Biochemist: A methionine at the very start of the target chain sits in this binding site. The target is a glutamine amidotransferase type-2 domain-containing protein, and the design is an 83-residue minibinder.

The target sequence: MCGLFAARSKQELIELSKSNIHRGSRTHSVSTFKNGHVTIHKFTGAFDATNVPDSADFYICHVQAPTGTSAQAHPAIVTIEENGQLHDSHVWHNGILKDHYMKKQSQDWDTAHIAEAICYGKLNELDGTFACFHFINGHLRVFRNEISPLFMSEDGTSFSSTRTILTPEHVEPNKVFNIDLKTFKMSIVNEFKTLENPYFFM

The starting binder: GLKKEFRKLIKELKKKNPEKLEYFREIVNSGKMSADEVINELLELLVEYDVDFDLKKLRKEMKKYTPEEIKEMIKEVLDEVLS

Predicted complex (target, then binder):
């Protein structure tokens, strides 16, 4: 269980943290967006509001559960080569991909696998749970499958793993939304389906 | 019914990782988790530890109850299985 929350202001991010801090204290990260660029700060331990920069266009925070085998702070970053150019694919993730699925993949970390898979159009193949932000080449996107929750404000400017007064609406599952970092208009740029696992029958 | 199914699933989780299940119980009993969070965390634990369950059938049964009733049901089963 991890916590993922995002807002346009430091104050709103800190308010959202109150409903997510119980979700993890092993590591946390604060990622800031300004002028189409991301800056990432990774920390050990529980969320600390003093780690949140004072000014940015958008903030993403991830808090990681104290249990598990490996604690890598988010986002995962995977370098993708396309047409001779290198691009860093960033994913912040709440959820888990199944071990038997991950054993077949080149990445060891499920979040890093998602960062690669989305770039190759393979979201339909992901076996497990995920609610994610994705950032590549100045484009911020948000998506979840039917299992992992993600809530949002009506105007699309705040997000949280937990339902709060600031984030009363569900992000619609099985769609990839682009978030315009100037207007915060969300537009559908892709669709996928939640993989039904044969282990999940009667 | 639904409580019986949760008992089966939570007993399987206990076999897989009793310490993580005890941590889950502690957070649920702390009152800090919403009903939606309790339900979703249980589903994530089942996926994490590869416990077999029928997601469609489970969701169909859960529609017969409020999220708060389901949370209380999960709390009761956690207390029963881990006490």
């Amino acid at each position: 269980m991890c916590g993922l929350f995002a807002a346009r202001s430091k104050q709103e991010l800190i308010e959202l943290s109150k409903s997510n801090i119980h979700r993890g204290s092993r590591t946390h990260s604060v990622s800031t967006f300004k002028n189409g660029h991301v800056t990432i700060h990774k920390f050990t331990g529980a969320f600390d509001a003093t780690n949140v920069p004072d000014s940015a266009d958008f903030y993403i925070c991830h808090v990681q559960a104290p249990t598990g085998t490996s604690a890598q702070a988010h986002p995962a970053i995977v370098t993708i080569e396309e047409n001779g150019q290198l691009h860093d694919s960033h994913v912040w993730h709440n959820g888990i991909l199944k071990d038997h699925y991950m054993k077949k993949q080149s990445q060891d970390w499920d979040t890093a696998h998602i960062a690669e898979a989305i770039c190759y159009g393979k979201l339909n193949e992901l076996d497990g749970t995920f609610a994610c932000f994705h950032f590549i080449n100045g484009h911020l996107r948000v998506f979840r499958n039917e299992i992992s929750p993600l809530f949002m404000s009506e105007d699309g400017t705040s997000f949280s793993s937990t339902r709060t007064i600031l984030t009363p609406e569900h992000v619609e599952p099985n769609k990839v939304f682009n978030i315009d970092l100037k207007t915060f208009k969300m537009s559908i740029v892709n669709e996928f389906k939640t993989l039904e696992n044969p282990y999940f029958f009667m | 019914g639904l409580k019986k199914e949760f008992r089966k699933l939570i007993k399987e989780l206990k076999k897989k990782n009793p310490e993580k299940l005890e941590y889950f119980r502690e957070i649920v009993n702390s009152g800090k988790m919403s009903a939606d969070e309790v339900i979703n965390e249980l589903l994530e634990l089942l996926v994490e530890y590869d416990v077999d369950f029928d997601l469609k059938k489970l969701r169909k049964e859960m529609k017969k109850y409020t999220p708060e009733e389901i949370k209380e049901m999960i709390k009761e089963v956690l207390d029963e299985v881990l006490s």

How do they meet?

Structural biologist: That methionine, Met1, lies against binder Met33 and Glu41. The binder's third helix supplies much of the interface, helped by the second and fourth helices and nearby loops. All structures and binding effects here are computed, and only experiments could confirm them.

Biochemist: What happens with Glu37Leu/Arg59Pro?

Structural biologist: Binder Glu37, in helix 3, hydrogen-bonds to target His22, forms a salt bridge with Arg23 and rests on Thr162. Binder Arg59, in helix 4, grazes target Glu146. This mutant is predicted to bind worse and has no reliable pose. Lost polar contacts or a proline-distorted helix could be responsible.

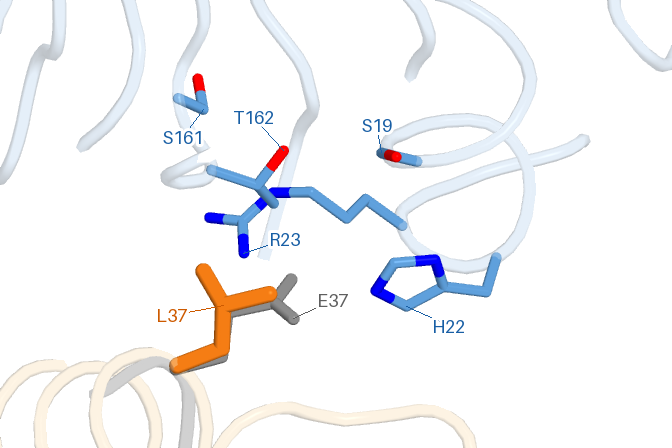
Glu37Leu overlaid on the earlier pose near target His22, Arg23 and Thr162, with the old side chain gray, the new one orange and target residues blue. Throughout, dashed lines are the polar contacts of just the one model drawn; a bond that most other predictions lack is treated as absent in the text.

Biochemist: And Glu37Tyr, replacing that same partner of target His22 and Arg23?

Structural biologist: It is also predicted to bind worse, with its placement uncertain. Tyrosine can hydrogen-bond, but probably cannot stand in for a compact, charged carboxylate.

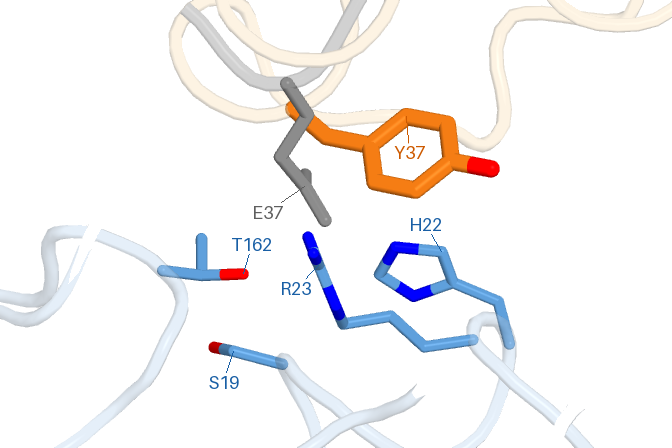
Glu37Tyr beside target Ser19, His22, Arg23 and Thr162.

Biochemist: What about Tyr23Glu, in helix 2?

Structural biologist: The tyrosine lies against target Pro66 and Thr67. Predicted binding is about unchanged, so the starting design remains the baseline. Glutamate only brushes Thr67, and binder Lys20 and Lys32 lose their packing, which suggests these contacts contribute little.

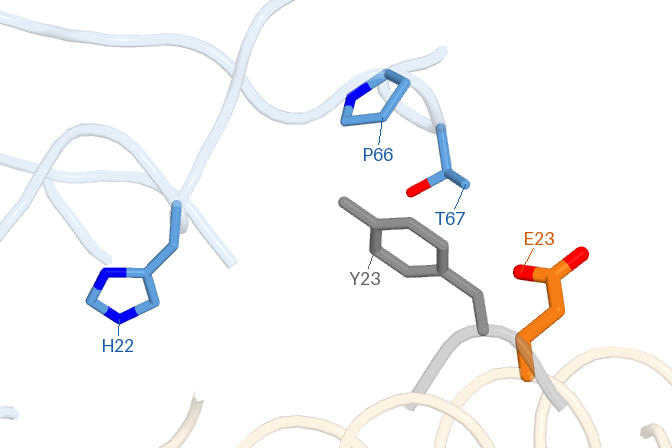
Tyr23Glu with target His22, Pro66 and Thr67.

Biochemist: How does Glu37Leu fare alone?

Structural biologist: It removes the glutamate's bonds to target His22 and Arg23, and is predicted to bind worse. No dependable pose emerges. So leucine is unfavorable even without the proline, probably because this polar patch needs a charged partner.

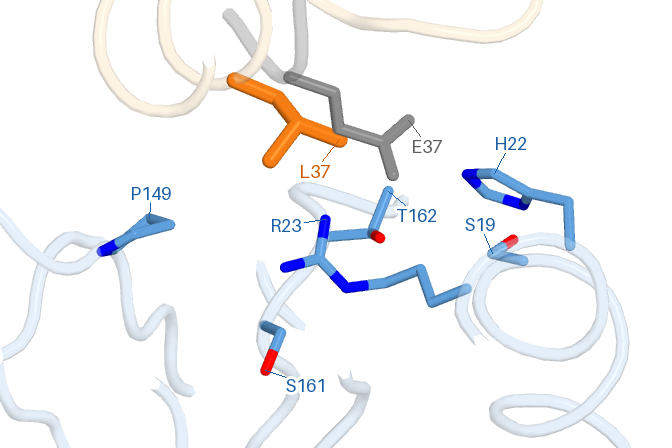
Glu37Leu among target His22, Arg23, Pro149 and Thr162.

Biochemist: What does Glu44Lys do?

Structural biologist: Glu44, in helix 3, lightly touches target Ile96, Thr129, Ser148 and Pro149. The mutant is predicted to bind far worse, without a credible pose. Such faint contacts hardly explain that, though the site may disfavor positive charge here.

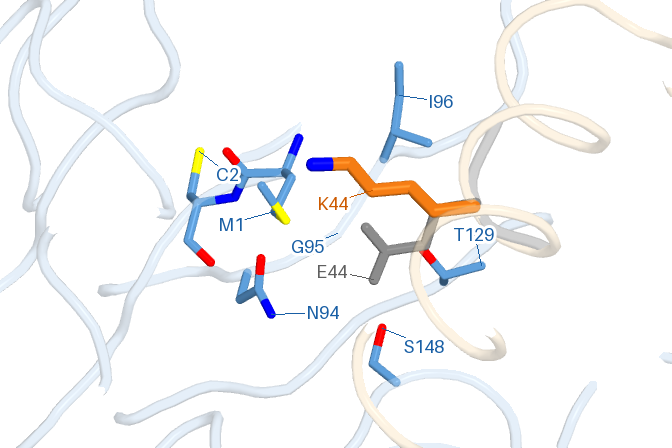
Glu44Lys overlaid on the earlier pose, near target Met1, Ile96, Thr129 and Ser148.

Biochemist: And Ile27Met?

Structural biologist: Ile27, in helix 2, just reaches target Met1 and His22. With methionine, the design is predicted to bind better and becomes the baseline. The local contacts stay faint. Elsewhere, binder Glu44 gains packing on target Thr129, binder Val47 meets target Ile147, and binder Val51 makes a backbone hydrogen bond to target Asn197, while binder Lys20 loosens from target Thr67. A flexible, unbranched side chain may let the whole binder settle differently.

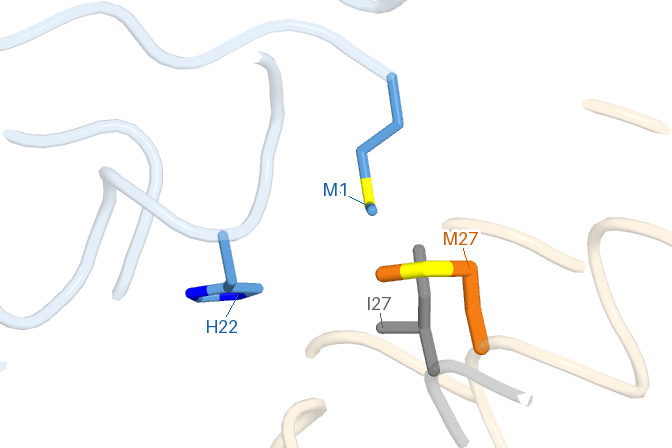
Ile27Met next to target Met1 and His22.

Biochemist: How about Lys20Arg/Lys32Leu/Glu41Arg?

Structural biologist: Lys20, in helix 2, skims target Thr67, loop residue Lys32 leans on target His22, and Glu41, in helix 3, contacts target Met1. This combination is predicted to bind far worse and cannot be placed reliably. Reversing the charge at 41, near the target's amino terminus, is a plausible cause, but no swap is isolated.

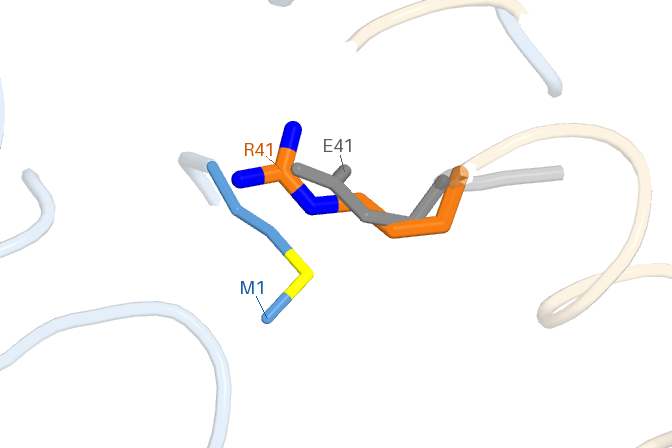
Glu41Arg beside target Met1.

Biochemist: What comes of Lys32Glu/Asn40Asp?

Structural biologist: Lys32 touches target His22, and Asn40, in helix 3, sits on target Pro149. The pair is predicted to bind better, and both swaps enter the baseline. Each new residue keeps its predecessor's contact, and binder Met27 now nestles against target Met1 and His22. Extra negative charge may suit a site containing Arg23 and Arg163, though neither swap can take sole credit.

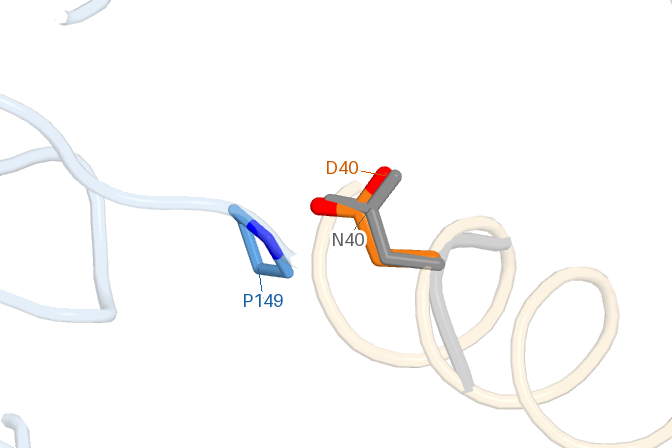
Asn40Asp against target Pro149.

Biochemist: And Lys20Tyr/Glu37Lys?

Structural biologist: Lys20 grazes target Thr67 and Ile96, while Glu37 still engages target His22, Arg23 and Thr162. Predicted binding is far worse, and the pose is unresolved. Lysine facing Arg23 would probably be repelled, although the tyrosine may contribute.

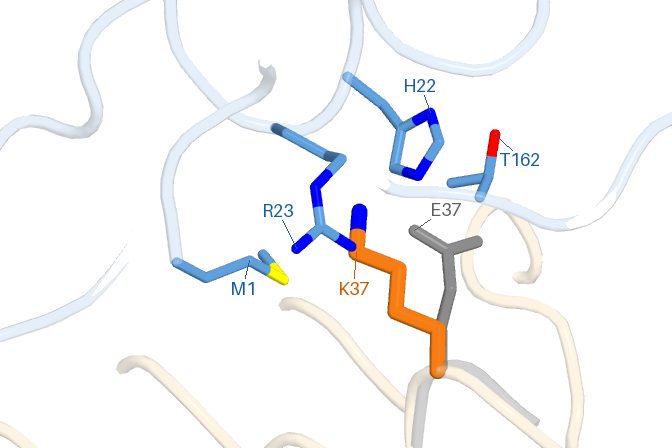
Glu37Lys overlaid on the earlier pose, with target Met1, His22, Arg23 and Thr162.

Biochemist: What about Glu32Lys/Asp36Glu?

Structural biologist: Glu32 rests on target His22, and Asp36, in helix 3, scarcely reaches target Arg163. This mutant is predicted to bind better and takes over as the baseline. The restored lysine still touches His22, while Glu36 lies against target Phe151 and Arg163 and forms a salt bridge with the latter. Glutamate's extra methylene probably supplies the reach, though that swap is never tested alone.

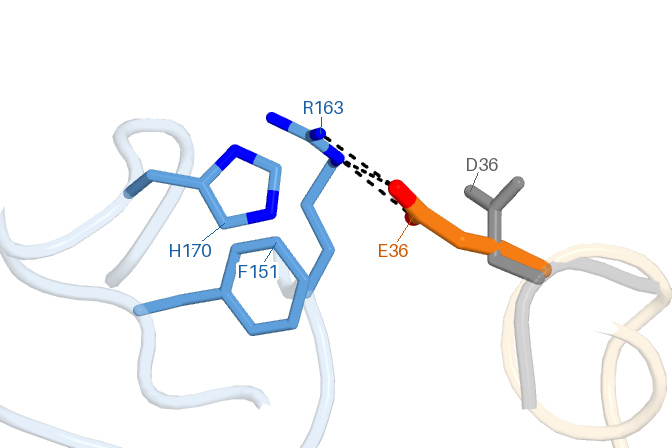
Asp36Glu with target Phe151, Arg163 and His170.

Biochemist: How does Lys32Arg/Glu41Pro turn out?

Structural biologist: The old residues contact target His22 and Met1, respectively. The mutant is predicted to bind far worse, with no trustworthy pose. I suspect the proline, which removes a carboxylate and interrupts backbone hydrogen bonding in helix 3.

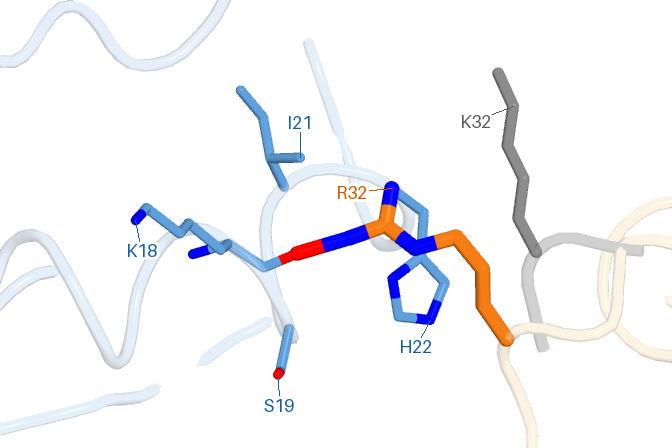
Lys32Arg near target Lys18, Ser19, Ile21 and His22.

Biochemist: And Leu43Thr/Glu48Gly/Asp50Gly?

Structural biologist: In helix 3, Leu43 brushes target Ile147 and Glu48 rests on target Ile96. Loop residue Asp50 forms a salt bridge with target Lys98 and a hydrogen bond to His100. Together, the swaps are predicted to improve binding, and all are carried forward.

Thr43 and Gly48 make only slight contacts, and Gly50 has no lasting one, but the pose shifts. Binder Glu19 meets target Thr67, and binder Tyr23 and Glu41 hydrogen-bond to the backbones of target His22 and Met1, respectively. Binder Leu55 leaves target Phe200. Smaller side chains may permit this reseating, but their individual roles are unknown.

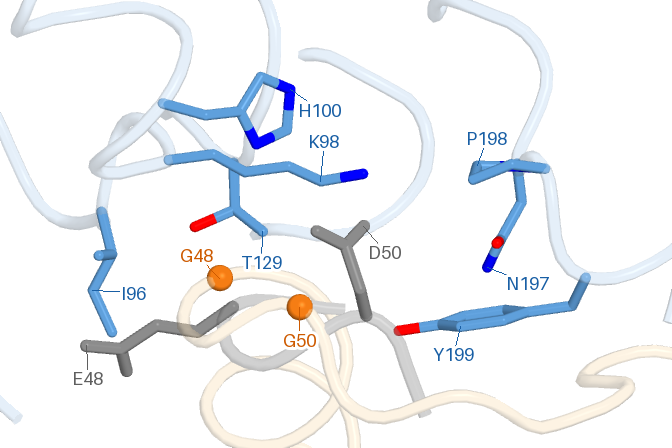
Asp50Gly and Glu48Gly near target Ile96, Lys98, His100 and Thr129.

Biochemist: What does Asp52Val change?

Structural biologist: This loop aspartate lies against target Tyr199 and Met202. The mutant is predicted to bind about as well, so the baseline stands. Valine contacts target Phe201 instead, perhaps an even trade.

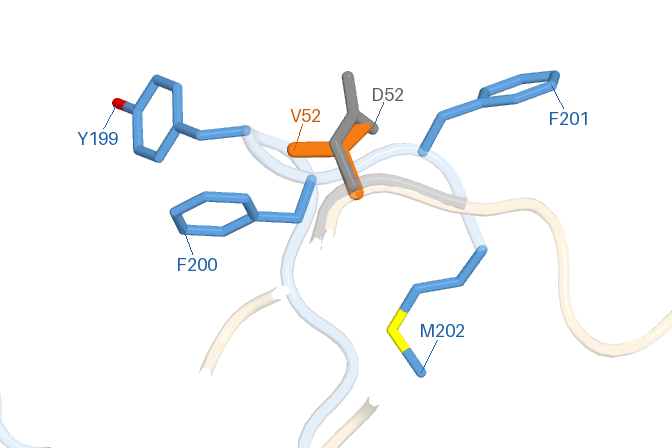
Asp52Val alongside target Tyr199, Phe200, Phe201 and Met202.

Biochemist: And Tyr23Glu/Lys32Arg?

Structural biologist: Tyr23 now touches target Met1, Ala65, Pro66 and Thr67 and hydrogen-bonds to the backbone of His22, which binder Lys32 also contacts. Predicted binding stays about level, and neither swap is kept. Glu23 retains the Pro66 and Thr67 contacts and hydrogen-bonds to Thr67, while Arg32 stays on His22. Binder Asp54 gains target Phe200 as binder Met33 loses target Met1. These changes may offset each other.

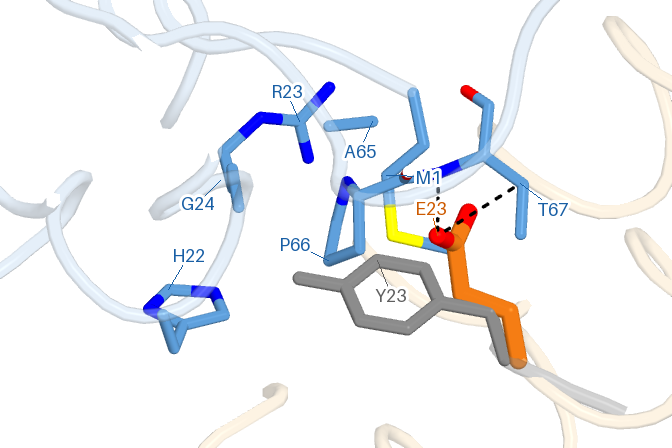
Tyr23Glu among target Met1, His22, Ala65, Pro66 and Thr67.

Biochemist: What about Glu37Gln/Phe53Ile/Lys56Leu?

Structural biologist: Glu37 holds target His22, Arg23 and Thr162. Binder Phe53, in the loop, and Lys56, in helix 4, lack persistent target contacts. This mutant is predicted to bind worse. Gln37 keeps only Thr162, Ile53 stays unengaged, and Leu56 reaches target Pro198. Binder Met27 and Met33 leave target Met1 as binder Leu45 meets it, and binder Glu41 loses its hydrogen bond there while gaining packing on target Arg23. Losing the charge at 37 is the likeliest cause, consistent with every other replacement there.

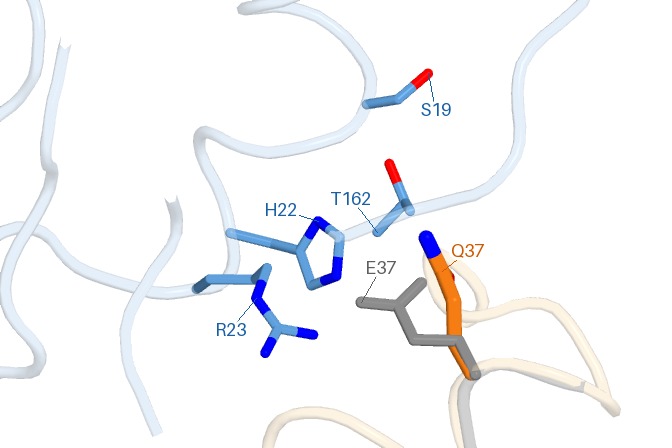
Glu37Gln beside target Ser19, His22, Arg23 and Thr162.

Biochemist: Which design comes out best overall?

Structural biologist: The one carrying Ile27Met/Asp36Glu/Asn40Asp/Leu43Thr/Glu48Gly/Asp50Gly. It is predicted to bind far better than the start, with a confidently modelled interface.

Its sequence: GLKKEFRKLIKELKKKNPEKLEYFREMVNSGKMSAEEVIDELTELLVGYGVDFDLKKLRKEMKKYTPEEIKEMIKEVLDEVLS

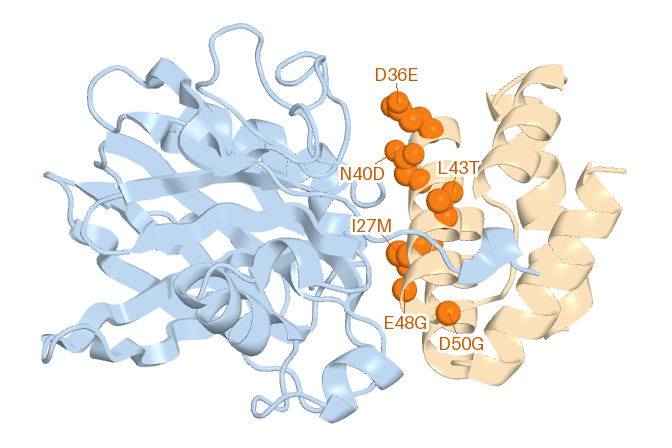
The final complex, with the target pale blue, the binder pale orange and side chains that differ from the start as orange spheres.

Biochemist: So what does this target want from a binder?

Structural biologist: The predictions favor an acidic face on helix 3. Glu37, facing target His22 and Arg23, has the clearest support. Alongside it, Glu36 reaches target Arg163, Asp40 rests on target Pro149, Glu41 engages target Met1 and Arg23, and Glu44 hydrogen-bonds to target Thr129 and Ser148.

They also favor a flexible methionine at binder position 27, against target Met1 and His22, and, as a group, smaller residues at 43, 48 and 50. Positions 23, 32 and 52 appear more tolerant. For predicted binding, avoid removing the carboxylate at 37, putting positive charge on the acidic face, or placing proline within that helix.